# Side-chain swaps in an antibody Fv against a DUF1311 protein

The target was a bacterial DUF1311 domain-containing protein.

Target sequence: MAIFSCLSLFGQSVSKHPIDVELDRCLQDSSGQSTAGMRECTYAAMDAWDDAMNKTYVELMMALSPASQDSLRQAQRAWLVFRDSQFALNDQVYMNDLNGTMYHVMASYANMDVVKRRAEELRNMMEIVKLK

Starting Fv, with heavy (HC) and light (LC) chains each numbered sequentially: VH: EVQLVESGGGLVQPGGSLRLSCAASGFTVYDSSINWVRQAPGKGLEWVSYIFARFGIIYYADSVKGRFTISRDNAKNSLYLQMNSLRAEDTAVYYCARGVRIRGRIRVLLHWGQGTLVTVSS VL: DIQLTQSPSSLSASVGDRVTITCQASQDIVSLLNWYQQKPGKAPKLLIYDASTLHTGVPSRFSGSGSGTDFTFTISSLQPEDIATYYCQQVFFTWPLTFGGGTKVEIK

The predicted pose of the binder on its target:
């Protein structure tokens, strides 16, 4: 109930991606009925988004000019630094400043969403590059 | 207790086939990031393949792409590596290794099996 | 693809010596590098993740440092049980997984 509403808020923005479908299925399975199980589902989805992001990064590198490749490399490096800092912030707020195992689930979802958004950003750029 | 046990290694002629098994306990293969990593005698570690079955994600190293195929049996909580068109350079100890994220941040290969030896020789 | 170059490929040292191994990445990987120990006839074992963080149960004589492209693994006082090959691994990209070539450590 509360977790469903929270996850809907964070995950409800575009058409259902296969990763989002599998996350929903994981959360509905018996393994996803505990807070520990919900975190595992969310980390699995984060791994899938990380792999999707990396695949798109490789596709972009193959399609871009050398100067653009260098800019992408620099941007991705900066994003990874941001990612780690944002993870630390989310963990501190949800797991230390707030009390309860449900907040730990919210932290894992917030962290997954950081990776999902980057995967979507790179995919969007790749779709634009394909139009030229 | 998390365990992975490889089996199915042996001696095979070039051009032959072999199927390796990775039996898991203490976690579900379907919901896990699993890697095959090989090590030729006296050489370093070489990644072979990756699967995350629930999300339909499978990757192969270029050196094995088209010749090796991962499959799974959820009832036995096992993965298989079907190796076809084997070459002398495929001779190695083959490990399966479970990938995890420590505190949701850093991916590591935390749990490894003992390995199974594949020898490709005439 | 990210390539990792380990140096040296092998070394011999006396018990009690400080041992240093380097790993150089072909591009900036921030701190996304792990270190594994593989004793003869055994599977690799995680020692250090995220460049400098010791995995649970790893003795404090092991340490790691570095960021960007240059990383260092150190054994502050070599013990007989530290005979092994040590590998760095990048986790900047999941695919392909990349390991360094390994550094074999032996006792004189």

All structures and binding effects described here were computed, not measured.

## 1. HC R54Y and G104E

The first design combined two swaps, HC R54Y and G104E. HC Arg54, in CDR-H2, lay against target Cys26 and formed a salt bridge with Asp29, while HC Gly104, in CDR-H3, only grazed target Tyr43, Met46 and Phe87.

The pair was predicted to be strongly deleterious, and the starting Fv remained the baseline. No reliable binding pose emerged. Losing the salt bridge may have mattered, but the two effects could not be separated.

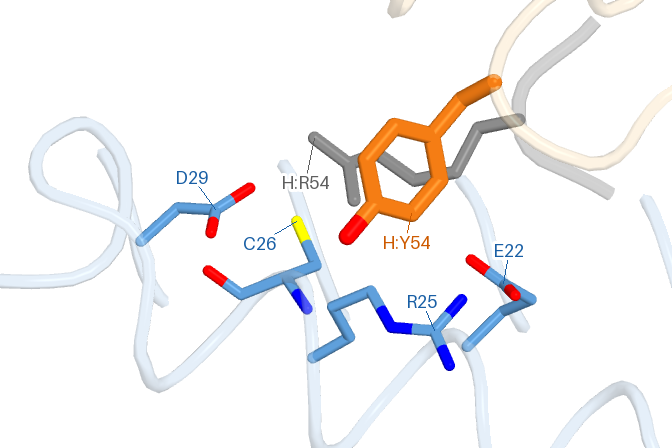
HC R54Y overlaid on the baseline pose near target Glu22, Cys26 and Asp29, with the old side chain gray, the new one orange and target residues blue. These views use one predicted model apiece and draw its polar contacts as dashes; the discussion ignores those that don't recur across predictions.

## 2. HC F55D

The swap HC F55D replaced a CDR-H2 ring that nestled among target Ile19, Glu22, Ala44, Ala45 and Ala48.

This design was inferior by the score and was dropped. Its placement on the target was uncertain, but a short, charged aspartate was probably a poor match for a largely nonpolar patch bordered by a glutamate.

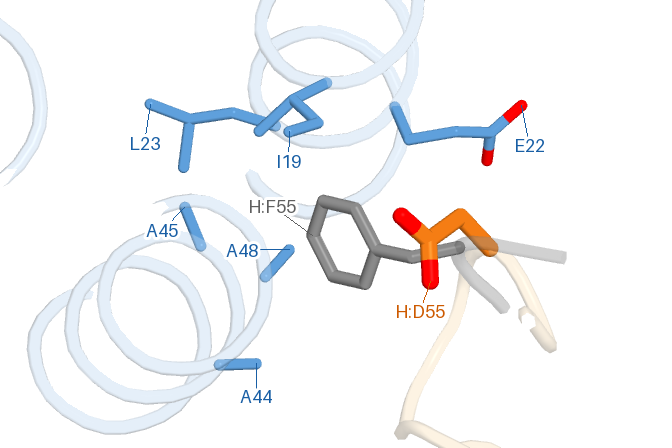
HC F55D overlaid on the baseline pose, with target Ile19, Glu22, Ala44, Ala45 and Ala48.

## 3. HC G104L

In CDR-H3, HC G104L added a side chain where glycine had made only glancing contact with target Tyr43, Met46 and Phe87.

The swap was predicted to be beneficial and entered the baseline. HC Leu104 rested against target Tyr43 and Phe87, although HC Arg105 lost its own contact with Phe87. Covering two aromatic residues with a hydrophobic side chain apparently outweighed that loss.

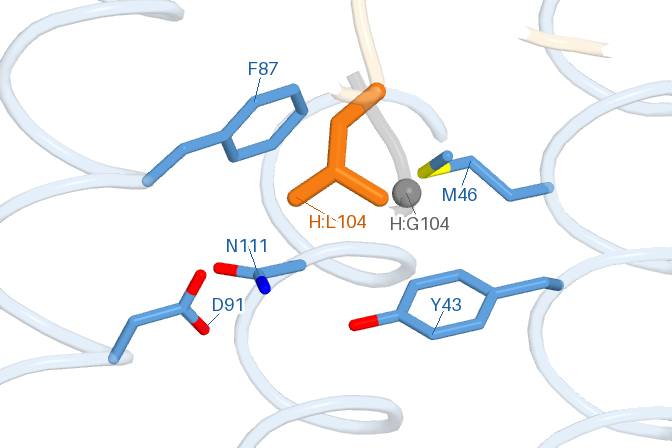
HC G104L with target Tyr43, Met46 and Phe87.

## 4. HC R54D

HC R54D reversed the charge of the arginine that had contacted target Cys26 and Asp29 in the starting complex.

By the score, the result was far inferior to the baseline, which kept Arg54. The variant could not be placed with confidence. Aspartate cannot pair with target Asp29 and may have been repelled by it and by nearby Glu22.

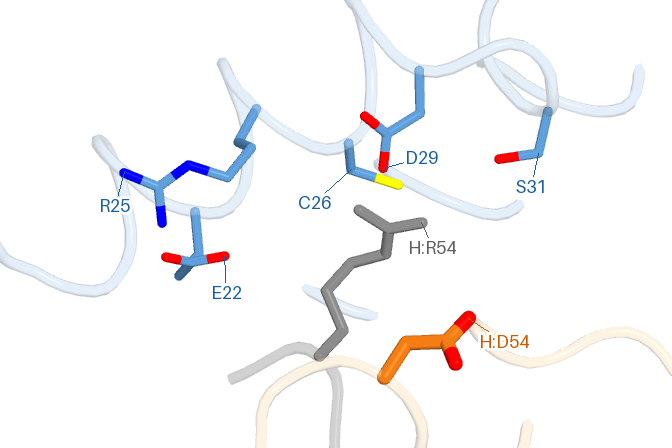
HC R54D overlaid on the baseline pose, with target Glu22, Arg25, Cys26 and Asp29.

## 5. LC D28E

The swap LC D28E lengthened an acidic CDR-L1 side chain by one methylene group. LC Asp28 touched target Arg73 and formed a salt bridge with Arg77.

The change was predicted to be deleterious and was not kept. LC Glu28 still paired with target Arg77 and now leaned on it instead of Arg73, while LC Trp95 gained contact with target Asp51. The shorter acid may have fitted better, though these contacts did not clearly explain the decline.

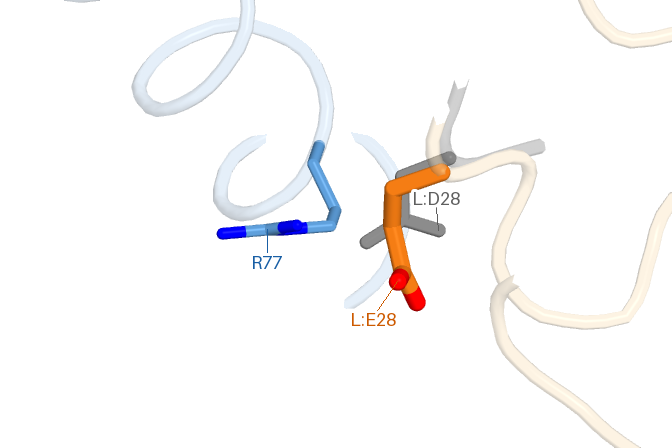
LC D28E with target Arg77, the earlier binder overlaid on the new pose.

## 6. HC R107Y

HC Arg107, in CDR-H3, formed salt bridges with target Asp50 and Asp51. HC R107Y exchanged it for a neutral aromatic residue.

The design was far inferior by the score, so the baseline stood. No dependable pose was found. The likely cost was the loss of a positive charge serving two adjacent carboxylates.

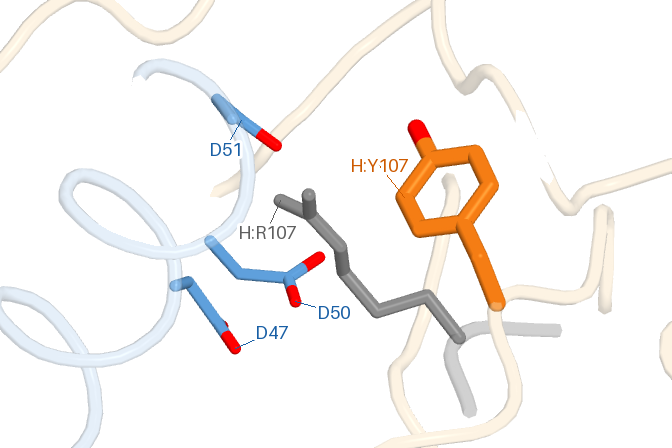
HC R107Y with target Asp47, Asp50 and Asp51.

## 7. HC I57V and R107P

This design joined HC I57V to HC R107P. Ile57, in CDR-H2, only brushed target Asp51, whereas Arg107 paired with both Asp50 and Asp51.

Together the swaps were predicted to be strongly deleterious, and neither was retained. Neither new residue held a stable target contact. HC Leu104 gained contact with target Met46, but HC Arg54 lost its bridge to Asp29. Removal of Arg107 was again a plausible cause, although proline's backbone constraint or the smaller valine could have contributed.

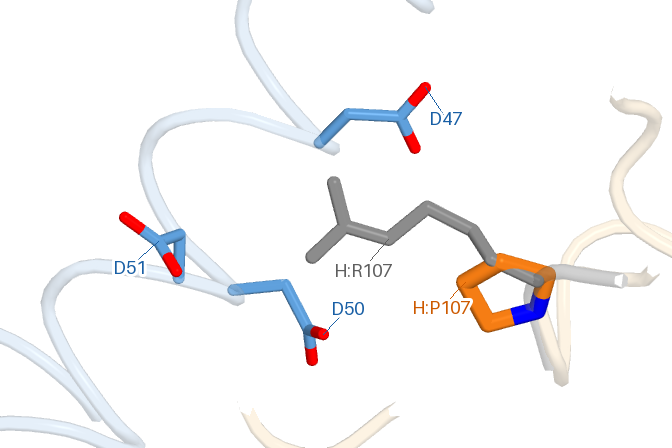
HC R107P with target Asp47, Asp50 and Asp51.

## 8. HC F55V

HC F55V put a small, branched hydrophobic residue in place of the ring covering target Ile19, Glu22, Ala44, Ala45 and Ala48.

The variant proved far inferior by the score and was discarded. The pose shifted, bringing HC Val55 against target Cys26 and Glu40, and LC Asp28 and Val30 against target Tyr57. HC Arg54 lost its bridge to target Asp29, and HC Arg101 its contacts with Met46 and Asp50. Taken with F55D, this suggested that the patch needed bulk as well as nonpolar character.

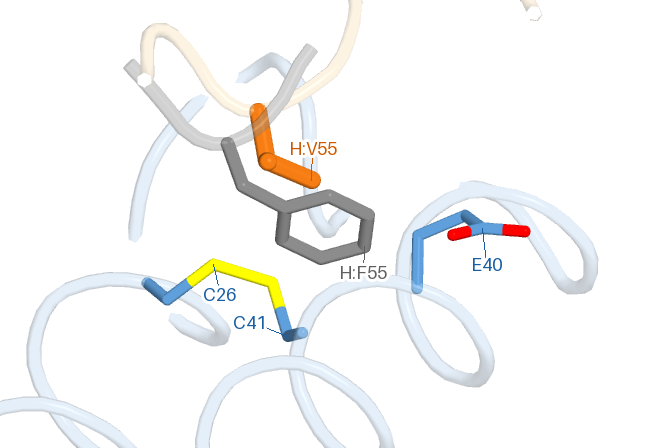
HC F55V with target Cys26, Glu40 and Cys41, the earlier binder overlaid on the new pose.

## 9. HC D31Y

In CDR-H1, HC D31Y replaced an aspartate that had no persistent contact with the target.

A strongly deleterious effect was predicted, leaving the baseline unchanged. Yet HC Tyr31 hydrogen-bonded to target Asp29 and Ser31, and HC Leu104 reached target Asn111. These added contacts did not account for the outcome.

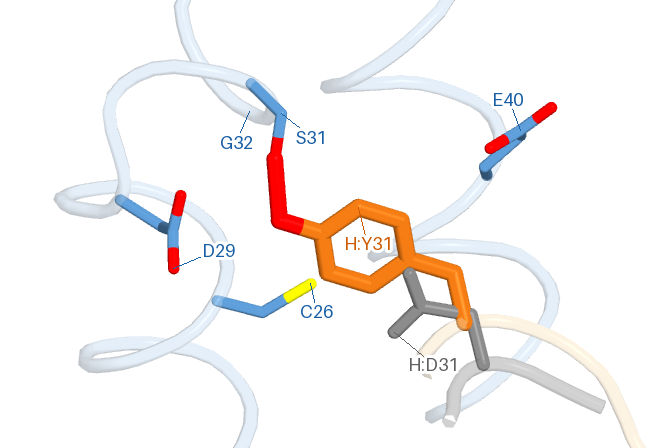
HC D31Y with target Cys26, Asp29 and Ser31.

## 10. HC R101P and LC T94F

HC R101P and LC T94F altered both CDR3 loops. HC Arg101 touched target Met46 and bridged to Asp47 and Asp50, close to the like charge of Arg83. LC Thr94 sat against target Asp51 and hydrogen-bonded to it.

By the score this design was far inferior, and both swaps were dropped. It gave no trustworthy pose. Each swap removed a polar partner of the target's aspartates, so either or both could have been responsible.

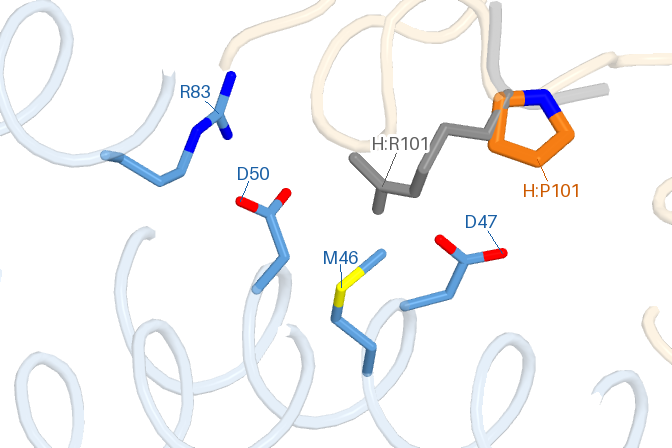
HC R101P with target Met46, Asp47, Asp50 and Arg83.

## 11. LC F93L and T94S

LC F93L and T94S trimmed neighbouring CDR-L3 residues. Phe93 contacted target Asn54 and Val58, and Thr94 hydrogen-bonded to target Asp51.

The pair was predicted to be strongly beneficial, and both were carried forward. LC Leu93 lay against target Asn54 and Tyr57, while LC Ser94 hydrogen-bonded to Asp50, Asp51 and Asn54. HC Tyr59 gained a hydrogen bond to the backbone of target Asp51, and LC Phe92 met target Gln76. HC Arg101 lost its bridge to target Asp50 but also its proximity to Arg83. Smaller side chains may have let the loop settle more favorably, though neither swap could be credited alone.

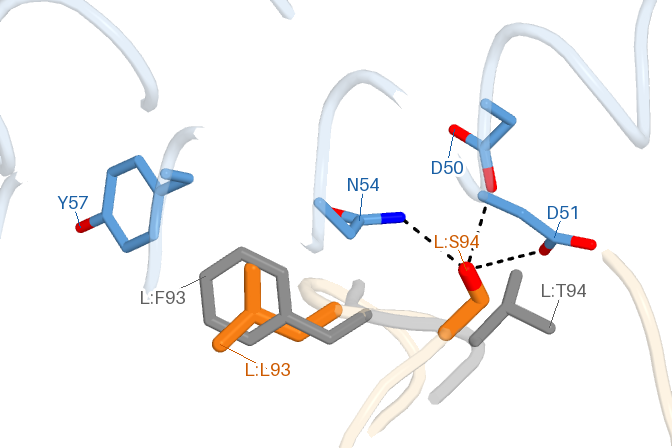
LC F93L and T94S with target Asp50, Asp51, Asn54 and Tyr57, the earlier binder overlaid on the new pose.

## 12. HC S33R

HC S33R introduced a long, positive side chain into CDR-H1, where serine had made no lasting target contact.

This design was superior by the score and became the baseline. HC Arg33 formed a salt bridge with target Asp47. HC Arg54 gained one with target Glu22, and HC Arg107 hydrogen-bonded to the backbone of target Asp47, while LC Ser94 lost its bond to Asp51. Arginine probably helped by reaching an acidic surface too distant for serine.

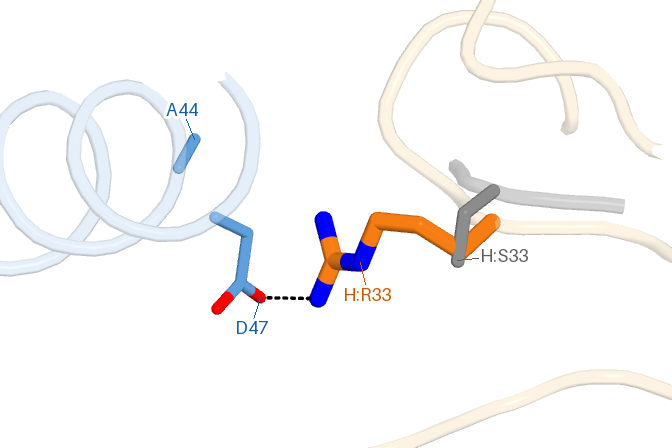
HC S33R with target Ala44 and Asp47.

## 13. HC I57F

The swap HC I57F enlarged a CDR-H2 residue that by now rested on target Ala48 and Asp51.

It was predicted to be deleterious, and isoleucine stayed. HC Phe57 kept both contacts and added target Ile19 and Ala52, but HC Arg107 lost its packing and salt bridge with target Asp47. The ring may have gained its contacts at the expense of a more valuable charge pair.

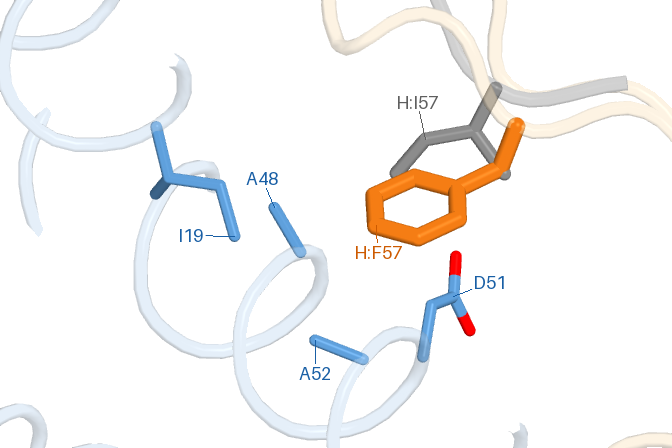
HC I57F with target Ile19, Ala48, Asp51 and Ala52.

## 14. HC F52M

HC F52M substituted a flexible chain for the CDR-H2 ring lying across target Ala44, Asp47 and Ala48.

The design was far inferior by the score and was set aside. HC Met52 retained target Asp47 and Ala48 but not Ala44. HC Arg54 lost its bridge to target Glu22, and LC Gln27 and Phe92 lost contact with target Arg73 and Gln76, respectively. Such scattered losses suggested that the rigid ring helped to seat the whole Fv.

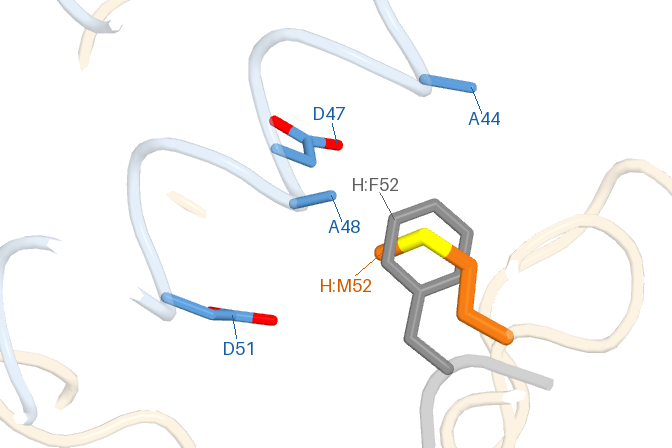
HC F52M with target Ala44, Asp47, Ala48 and Asp51.

## The final design and what the target favors

Design 12 was the best overall, carrying HC S33R and G104L with LC F93L and T94S. It was far superior to the starting Fv by the score, and its interface was predicted with confidence.

Final sequence: VH: EVQLVESGGGLVQPGGSLRLSCAASGFTVYDSRINWVRQAPGKGLEWVSYIFARFGIIYYADSVKGRFTISRDNAKNSLYLQMNSLRAEDTAVYYCARGVRIRLRIRVLLHWGQGTLVTVSS VL: DIQLTQSPSSLSASVGDRVTITCQASQDIVSLLNWYQQKPGKAPKLLIYDASTLHTGVPSRFSGSGSGTDFTFTISSLQPEDIATYYCQQVFLSWPLTFGGGTKVEIK

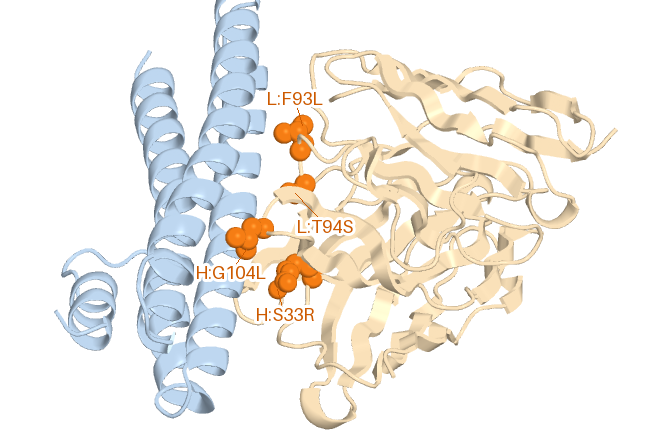
The final complex, with the target pale blue, the binder pale orange and the side chains changed by HC S33R, HC G104L, LC F93L and LC T94S as orange spheres.

The predictions favored positive charge facing the target's acidic helical surface. In the final model, HC Arg33, Arg101 and Arg107 together engaged target Asp47, Asp50 and Asp51, with the bridge from Arg101 to Asp50 restored. HC Arg54 paired with target Glu22, and HC Arg105 with Asp84. Opposite target Arg77, aspartate was preferred to glutamate at LC position 28.

For packing, they favored phenylalanines at HC positions 52 and 55 over the target's alanine-rich patch, isoleucine at HC 57, and leucine at HC 104 against target Tyr43 and Phe87. LC Leu93 and Ser94 were favored as a pair.

The changes to avoid, on these predictions, were removing the interface arginines, replacing either CDR-H2 phenylalanine with a smaller or more flexible residue, and adding aromatic bulk at HC 31 or 57, where extra contacts came with poorer predicted binding.